The target is a Paenibacillus protein annotated as containing a phage ABA sandwich domain, and the sequence used may be just one domain of it. The binding site spanned helices and neighbouring loops, with acidic side chains set among hydrophobic ones. The binder was a nanobody of 114 residues.

Target sequence: MTQVQNMTDQQLNRALAVLMYNARVCGRDTDSRVVIMGDFGEYNTHPLTGGWRTAVWRATEEEAWADIPNYSGDPAASLEVQAAAIAKDVDAYLSNLFDETCDPDKPIWTSKVVGRMMTASHRERAMAAYQVLKDHTATGYA

Starting nanobody: QVQLVETGGGLVQPGGSLRLSCTASGFDFSTVHMTWYRQAPGKQRELVAVIRSRTDKANYTDSVRGRFTISRDNTKNMVYLQMNSLKPEDTAVYYCNVMFSDSWGQGTQVTVSS

Predicted starting complex, target first:
């Protein structure tokens, strides 16, 4: 019952691309758009697109956003954001994943809880990771 | 470094009450679920209660439901366990922890005996 559960897959994937790689739209012409991910100073790179010089330019912003990783539906992308969230705060990630996967009215700690968490869907992993990555950004710990 | 300090244990008669406190440090307390566990002599450590980070909703193992209340104070990084209607089978060392963590404090002894 978290705010992230109301996000569409597209909204979640876009938010994660922003948090992971500072994703933003770049235009070349009126009808040429690409989402740039990573540092802008040399070539923006994304693991799946290979950077600015190898980017596929799209006619619209919506089409360009469709090229970002499918964190909520692709196995490799979901594990990438899981790894990033764990690296930031594994305890927060596991707390979030428990909330996304487990019935709060069932026994608190059993092998069934661990098994359910280990078989979480790609979207469940992405939602749990998003909350860690967002909290890190929002808290701004100095 | 994660640090957990449990206090408030003691000797009480059956039917009595105790309130345990846990002071936590070395991690972002507000983002994690917190737990109480207990371990009786010769037995494995068992989960007693969980309090969730975002909603403060709690859940309990069946043997303590209705008698124990877990709560948290995110401003003080503290977790509490109010134990009422204590029974001899509640005798154990009580530990607080982050859910799924294996970083343990010293615990606090609770003994229920006439």
């Amino acid at each position: 019952m978290t705010q992230v559960q109301n996000m569409t897959d597209q909204q979640l994937n876009r938010a994660l691309a922003v948090l992971m790689y500072n994703a933003r739209v770049c235009g070349r012409d009126t009808d040429s758009r690409v989402v740039i991910m990573g540092d802008f100073g040399e070539y923006n790179t994304h693991p799946l697109t290979g950077g600015w010089r190898t980017a596929v330019w799209r006619a619209t912003e919506e089409e360009a956003w469709a090229d970002i990783p499918n964190y909520s539906g692709d196995p490799a992308a979901s594990l990438e954001v899981q790894a990033a969230a764990i690296a930031k705060d594994v305890d927060a990630y596991l707390s979030n994943l428990f909330d996304e996967t487990c019935d709060p009215d069932k026994p608190i700690w059993t092998s069934k809880v661990v098994g359910r968490m280990m078989t979480a869907s790609h979207r469940e992993r992405a939602m749990a990771a998003y909350q860690v990555l967002k909290d890190h950004t929002a808290t701004g710990y100095a | 470094q994660v640090q957990l300090v449990e206090t408030g244990g003691g000797l009480v008669q059956p039917g009595g009450s105790l309130r345990l406190s846990c002071t936590a440090s070395g991690f972002d307390f507000s983002t994690v679920h917190m737990t109480w566990y207990r371990q009786a002599p010769g037995k494995q450590r068992e989960l007693v209660a969980v309090i969730r980070s975002r909603t403060d909703k709690a859940n309990y193992t069946d043997s303590v439901r209705g008698r124990f209340t877990i709560s948290r104070d995110n401003t003080k990084n503290m977790v509490y366990l109010q134990m009422n209607s204590l029974k001899p089978e509640d005798t154990a060392v009580y530990y607080c922890n982050v859910m799924f963590s294996d970083s343990w404090g010293q615990g606090t002894q609770v003994t229920v005996s006439s």

Residues are numbered sequentially along each chain, not by an antibody scheme. All structures and outcomes here were computed, and none was measured in an assay.

In the starting model, the nanobody's CDR1 lay along the target helix bearing D91, A92 and S95. CDR2 reached target D99, D135 and the loop around P104, while CDR3 met a hydrophobic patch around target F98. Each variant was made from the best design so far and compared with it.

The R54→Y + N59→Y variant was predicted to bind far less strongly. In CDR2, R54 had formed a salt bridge with target D135 and hydrogen bonds to N96 and Q131, while N59 had hydrogen-bonded to the backbone of target P104 and K106. Two bulky, neutral rings were plausibly poor substitutes, but the variant could not be placed reliably on the target.

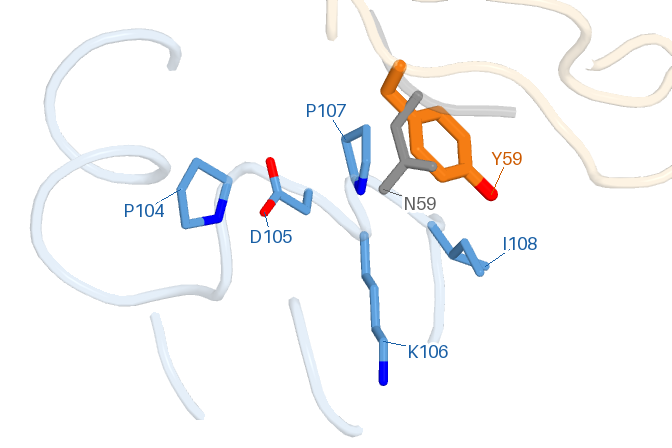
N59→Y near target P104, K106 and I108, with the old side chain in gray, the new one in orange and target residues in blue. Only one of the repeated predictions is pictured each time, with dashes for its possible hydrogen bonds; some don't hold up in repeat predictions, and the text doesn't count them.

H33→P + R54→K was also called much worse for predicted binding, again with no dependable model of the complex. H33 in CDR1 had made hydrogen bonds with target S95, one through its own backbone, and with D99. Proline lacks both the backbone NH and the polar ring. Lysine kept the charge at 54 but offers fewer hydrogen bonds than arginine, so either mutation could have been responsible.

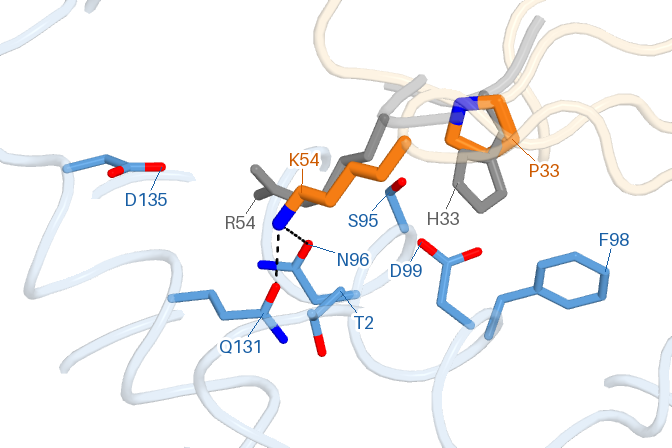
H33→P and R54→K with target S95, N96, D99, Q131 and D135.

T31→V + S101→K made the nanobody bind better in the prediction. Both original residues had only grazed the target. In CDR1, valine replaced a hydroxyl with a methyl and settled against target A92. In CDR3, lysine reached target D91 and formed a salt bridge. Either contact could explain the gain, and both mutations were carried forward.

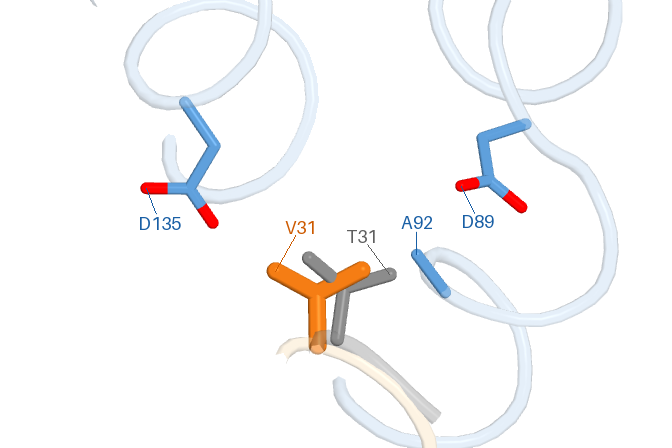
T31→V beside target D89, A92 and D135.

For the R54→E + V98→S variant, predicted binding deteriorated sharply, and no trustworthy pose emerged. Glutamate put a negative charge where arginine had paired with target D135, which would be expected to repel. Serine also shrank the CDR3 side chain that had rested against target D91.

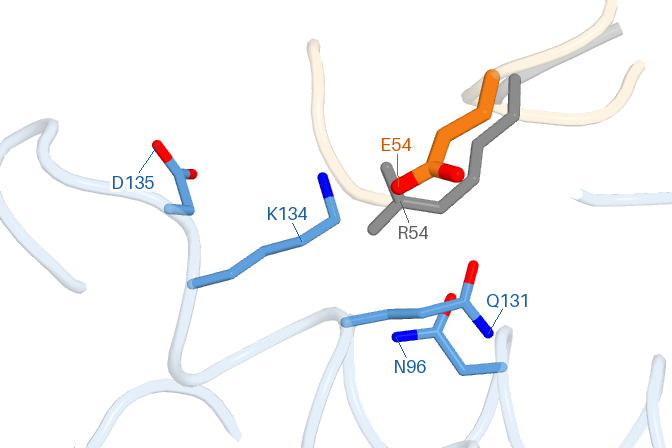
R54→E near target N96, Q131 and D135.

The M99→F + F100→W variant was computed to bind much less strongly. In CDR3, F100 had nestled among target L94, F98, W109, V113 and M117. Tryptophan kept L94 and W109 and reached V114, but lost the other three. F99 retained methionine's contact with target F98 and added L94. The two larger side chains apparently fitted this patch less well, although it remained covered by hydrophobic groups.

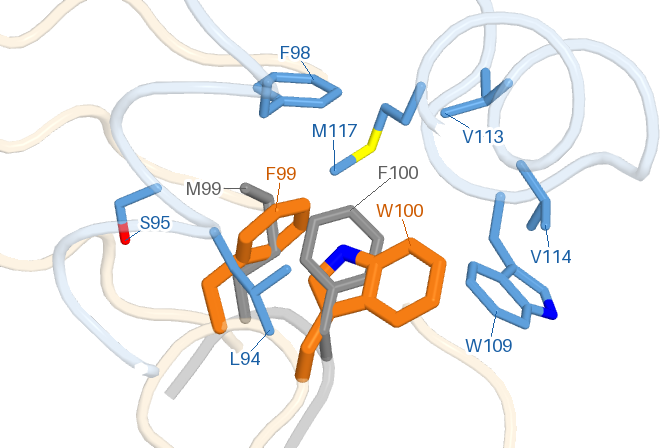
M99→F and F100→W among target L94, F98, W109 and M117.

The predicted call on V31→S + K101→Y was worse binding. Serine was small and polar and scarcely reached target A92, and tyrosine gave up the salt bridge to target D91. The nanobody's D28 also came close to the like charge of target D89. Losing the two recently gained contacts supported their joint value without separating them.

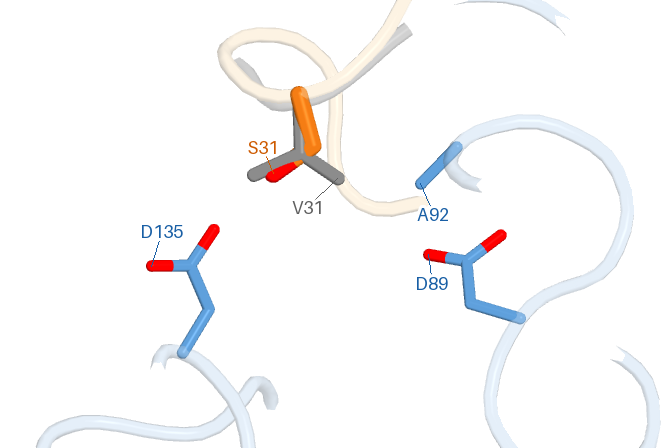
V31→S beside target D89, A92 and D135.

R54→L + N59→D made the nanobody bind far worse in the model. Leucine could not pair with target D135 and found no lasting contact. Aspartate lost the hydrogen bond to the backbone of target P104, probably because its carboxylate cannot donate one as asparagine's amide can.

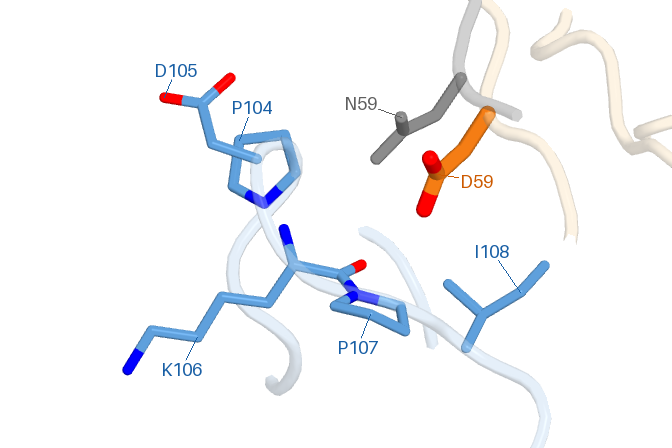
N59→D beside the target loop from P104 to I108.

For the D28→F + K57→R variant, predicted binding improved. Neither original residue had held a stable contact in the preceding model. In CDR1, F28 lay against target D135, H136, T139 and Y141, and both it and the neighbouring F27 made backbone hydrogen bonds to Y141. In CDR2, R57 formed a salt bridge with target D105. The nanobody's V31 also gained contact with target D135, and its M99 with target I108. The ring seemed to anchor CDR1 while removing an acid from an acidic neighbourhood, though the new salt bridge may have mattered too. Both mutations were kept.

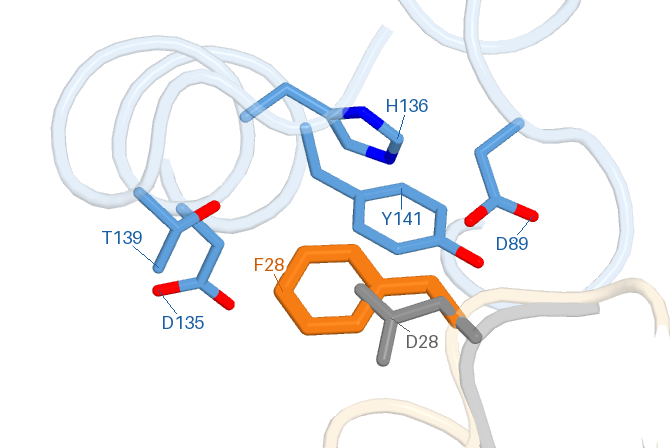
D28→F with target D89, D135, H136, T139 and Y141.

The F28→R + V31→I variant was predicted to bind less strongly. Arginine touched only target H136, and the backbone hydrogen bonds from positions 27 and 28 to target Y141 disappeared. Isoleucine kept target A92 but lost D135. Despite the nearby acids, a flexible cation did not appear to replace a flat ring.

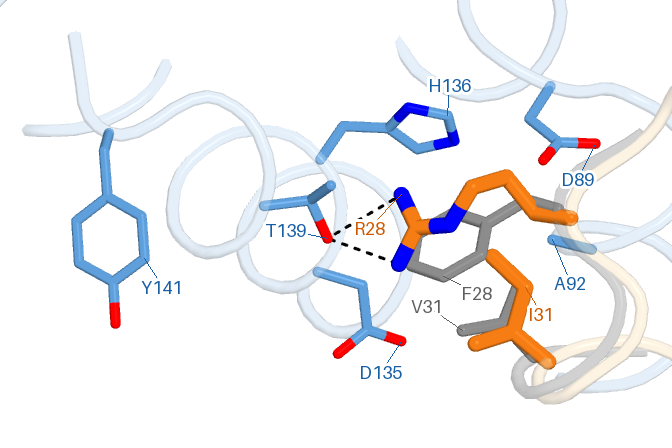
F28→R and V31→I near target A92, D135, H136 and Y141.

V32→K + H33→N was called worse for predicted binding. Lysine gained a salt bridge to target D89 but lost valine's contact with A92. Asparagine preserved the hydrogen bonds to target S95 and D99, with less packing against D99. Some CDR2 contacts shifted, and the nanobody's F27 and F28 both lost their backbone bonds to target Y141. The added charge pair may have come at the cost of how CDR1 sat.

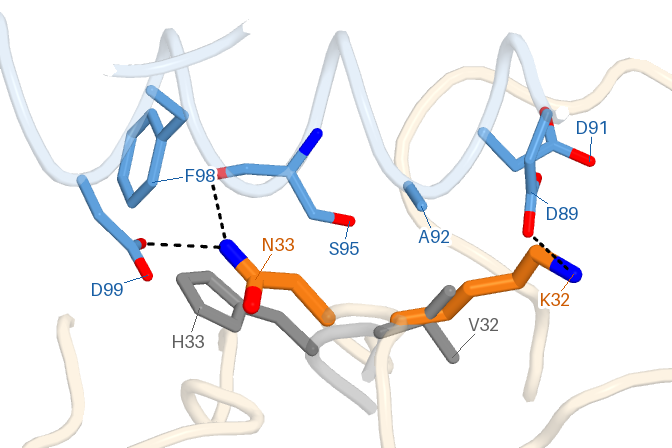
V32→K and H33→N with target D89, D91, A92, S95 and D99.

F28→D + K101→S made the nanobody bind much worse in the prediction. Returning both positions to their starting residues removed the ring's packing, the backbone bonds to target Y141 and the salt bridge to target D91. R57 and V31 were still present in the nanobody but did not make up for those losses.

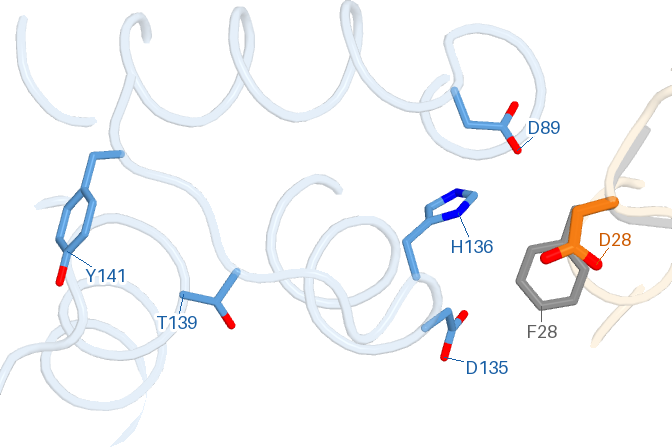
F28→D near target D89, H136 and Y141.

For the R52→Y + V98→I variant, modelled binding improved. In CDR2, tyrosine gave up arginine's salt bridge to target D99, but kept the packing and backbone hydrogen bond at target P104 and added contact with F98. An aromatic ring with a polar tip plausibly suited this partly hydrophobic spot. Isoleucine met target D91 just as valine had, so its share was unclear. This became the best design so far.

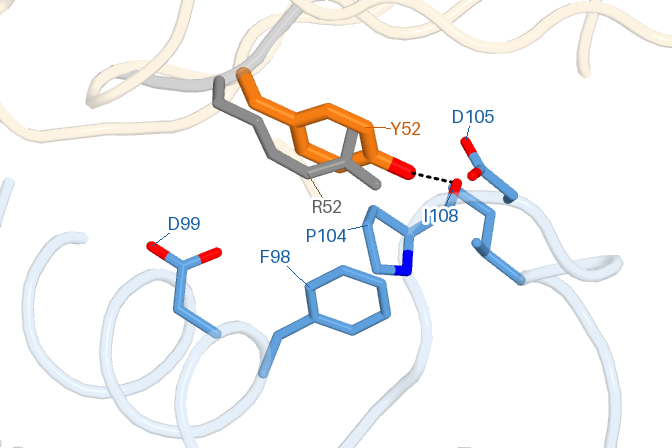
R52→Y among target F98, D99 and P104.

The F28→R + V50→N variant was computed to bind less strongly. Arginine only skimmed the surface that phenylalanine had covered. The nanobody's F27 lost its bond to target Y141 and V31 lost target D135, although H33 gained contact with target F98. In CDR2, N50 still touched target I108, but a polar amide was presumably a poorer partner for it than valine.

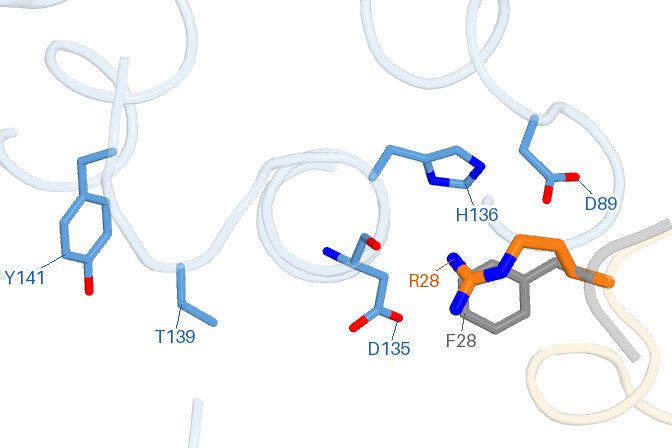
F28→R with target D135, H136, T139 and Y141.

The predicted call on F28→N + F100→Y was worse binding. Asparagine lost all of the ring's packing, and the nanobody's F27 and V31 again let go of target Y141 and D135. Y100 stayed against target L94 and M117 but lost F98, perhaps because the added hydroxyl shifted the ring within the hydrophobic patch.

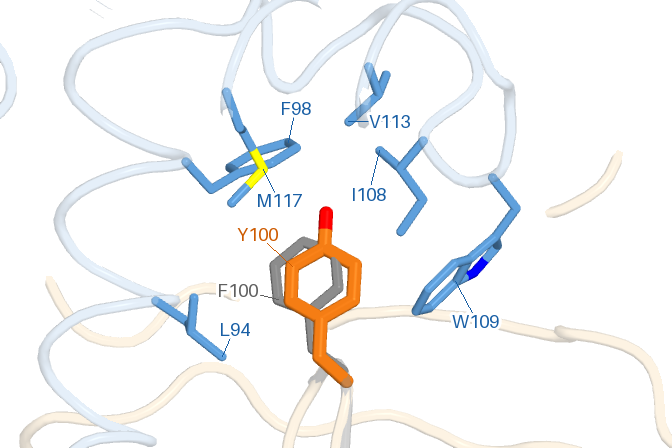
F100→Y among target L94, F98, W109 and M117.

F28→H + Y52→F made the nanobody bind worse in the model. The smaller, more polar histidine held target T139 and Y141 but not D135 or H136, and the bond from the nanobody's F27 was lost. F52 kept its packing against target F98 and P104 but had no hydroxyl to bond to the P104 backbone. Both positions remained aromatic, so a ring alone did not seem sufficient at one or both.

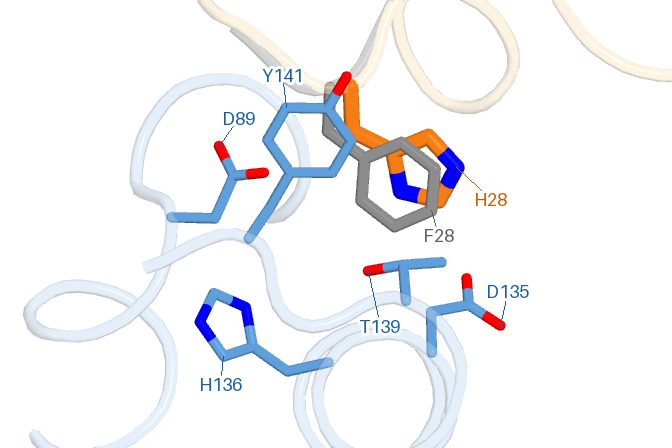
F28→H beside target D135, H136, T139 and Y141.

For the F28→N + M99→F variant, predicted binding deteriorated. Asparagine retained only target Y141. F99 touched target F98 and I108 as methionine had, but the nanobody's F100 lost its contact with target F98. W100 had lost the same contact in the earlier variant carrying F99, hinting that a ring at 99 crowds its neighbour.

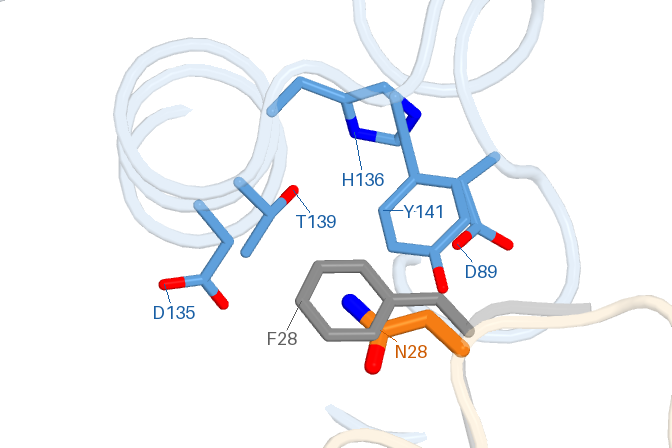
F28→N with target D135, H136, T139 and Y141.

The V31→I + N59→D variant was predicted to bind less strongly. Isoleucine touched both target A92 and D135, yet the nanobody's F27 lost its bond to target Y141. D59 rested against target I108 without asparagine's hydrogen bonds to the P104 and K106 backbone. The nanobody's Y52 also lost its bond to target P104 and M99 lost I108, while F100 gained W109. A loosened hold on this target loop was a plausible cause, though the bulkier residue at 31 could have contributed.

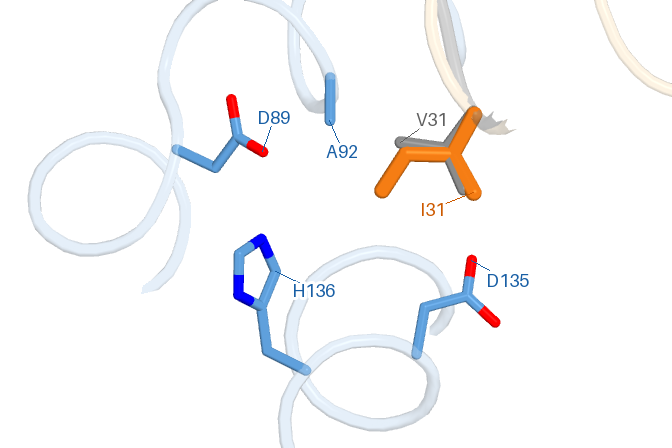
V31→I near target A92, D135 and H136.

The best design overall carried D28→F + T31→V + R52→Y + K57→R + V98→I + S101→K. It was predicted to bind far better than the start, with a confidently modelled interface.

Final nanobody: QVQLVETGGGLVQPGGSLRLSCTASGFFFSVVHMTWYRQAPGKQRELVAVIYSRTDRANYTDSVRGRFTISRDNTKNMVYLQMNSLKPEDTAVYYCNIMFKDSWGQGTQVTVSS

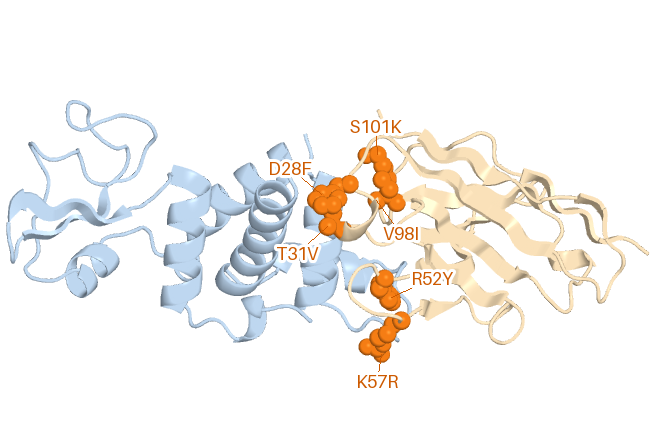
The final complex, with the target in pale blue, the nanobody in pale orange and side chains that differ from the start as orange spheres.

The mutations always came in pairs, so the preferences at single positions are inferences. In CDR1, the predictions favored phenylalanine at 28 against target D135, H136, T139 and Y141, with the backbone at 27 bonded to Y141. They also favored compact valines at 31 and 32, and histidine at 33 bonded to target S95 and D99.

In CDR2, they favored arginine at 54 for target D135 and at 57 for target D105, with hydrogen-bond donors, tyrosine at 52 and asparagine at 59, facing the backbone of the target's P104 loop. The nanobody's V50 and framework L47 covered target I108. In CDR3, the favored set was isoleucine at 98 and lysine at 101 against target D91, with methionine at 99 and phenylalanine at 100 on the hydrophobic patch around target F98.

The predictions argued against charged or polar replacements at 28, an acid at 59, proline at 33 and larger rings at 99 and 100. Every variant that replaced R54 fared far worse. A salt bridge did not by itself decide the outcome: one variant gained one and fell behind, while another gave one up, added aromatic packing and was predicted to bind better.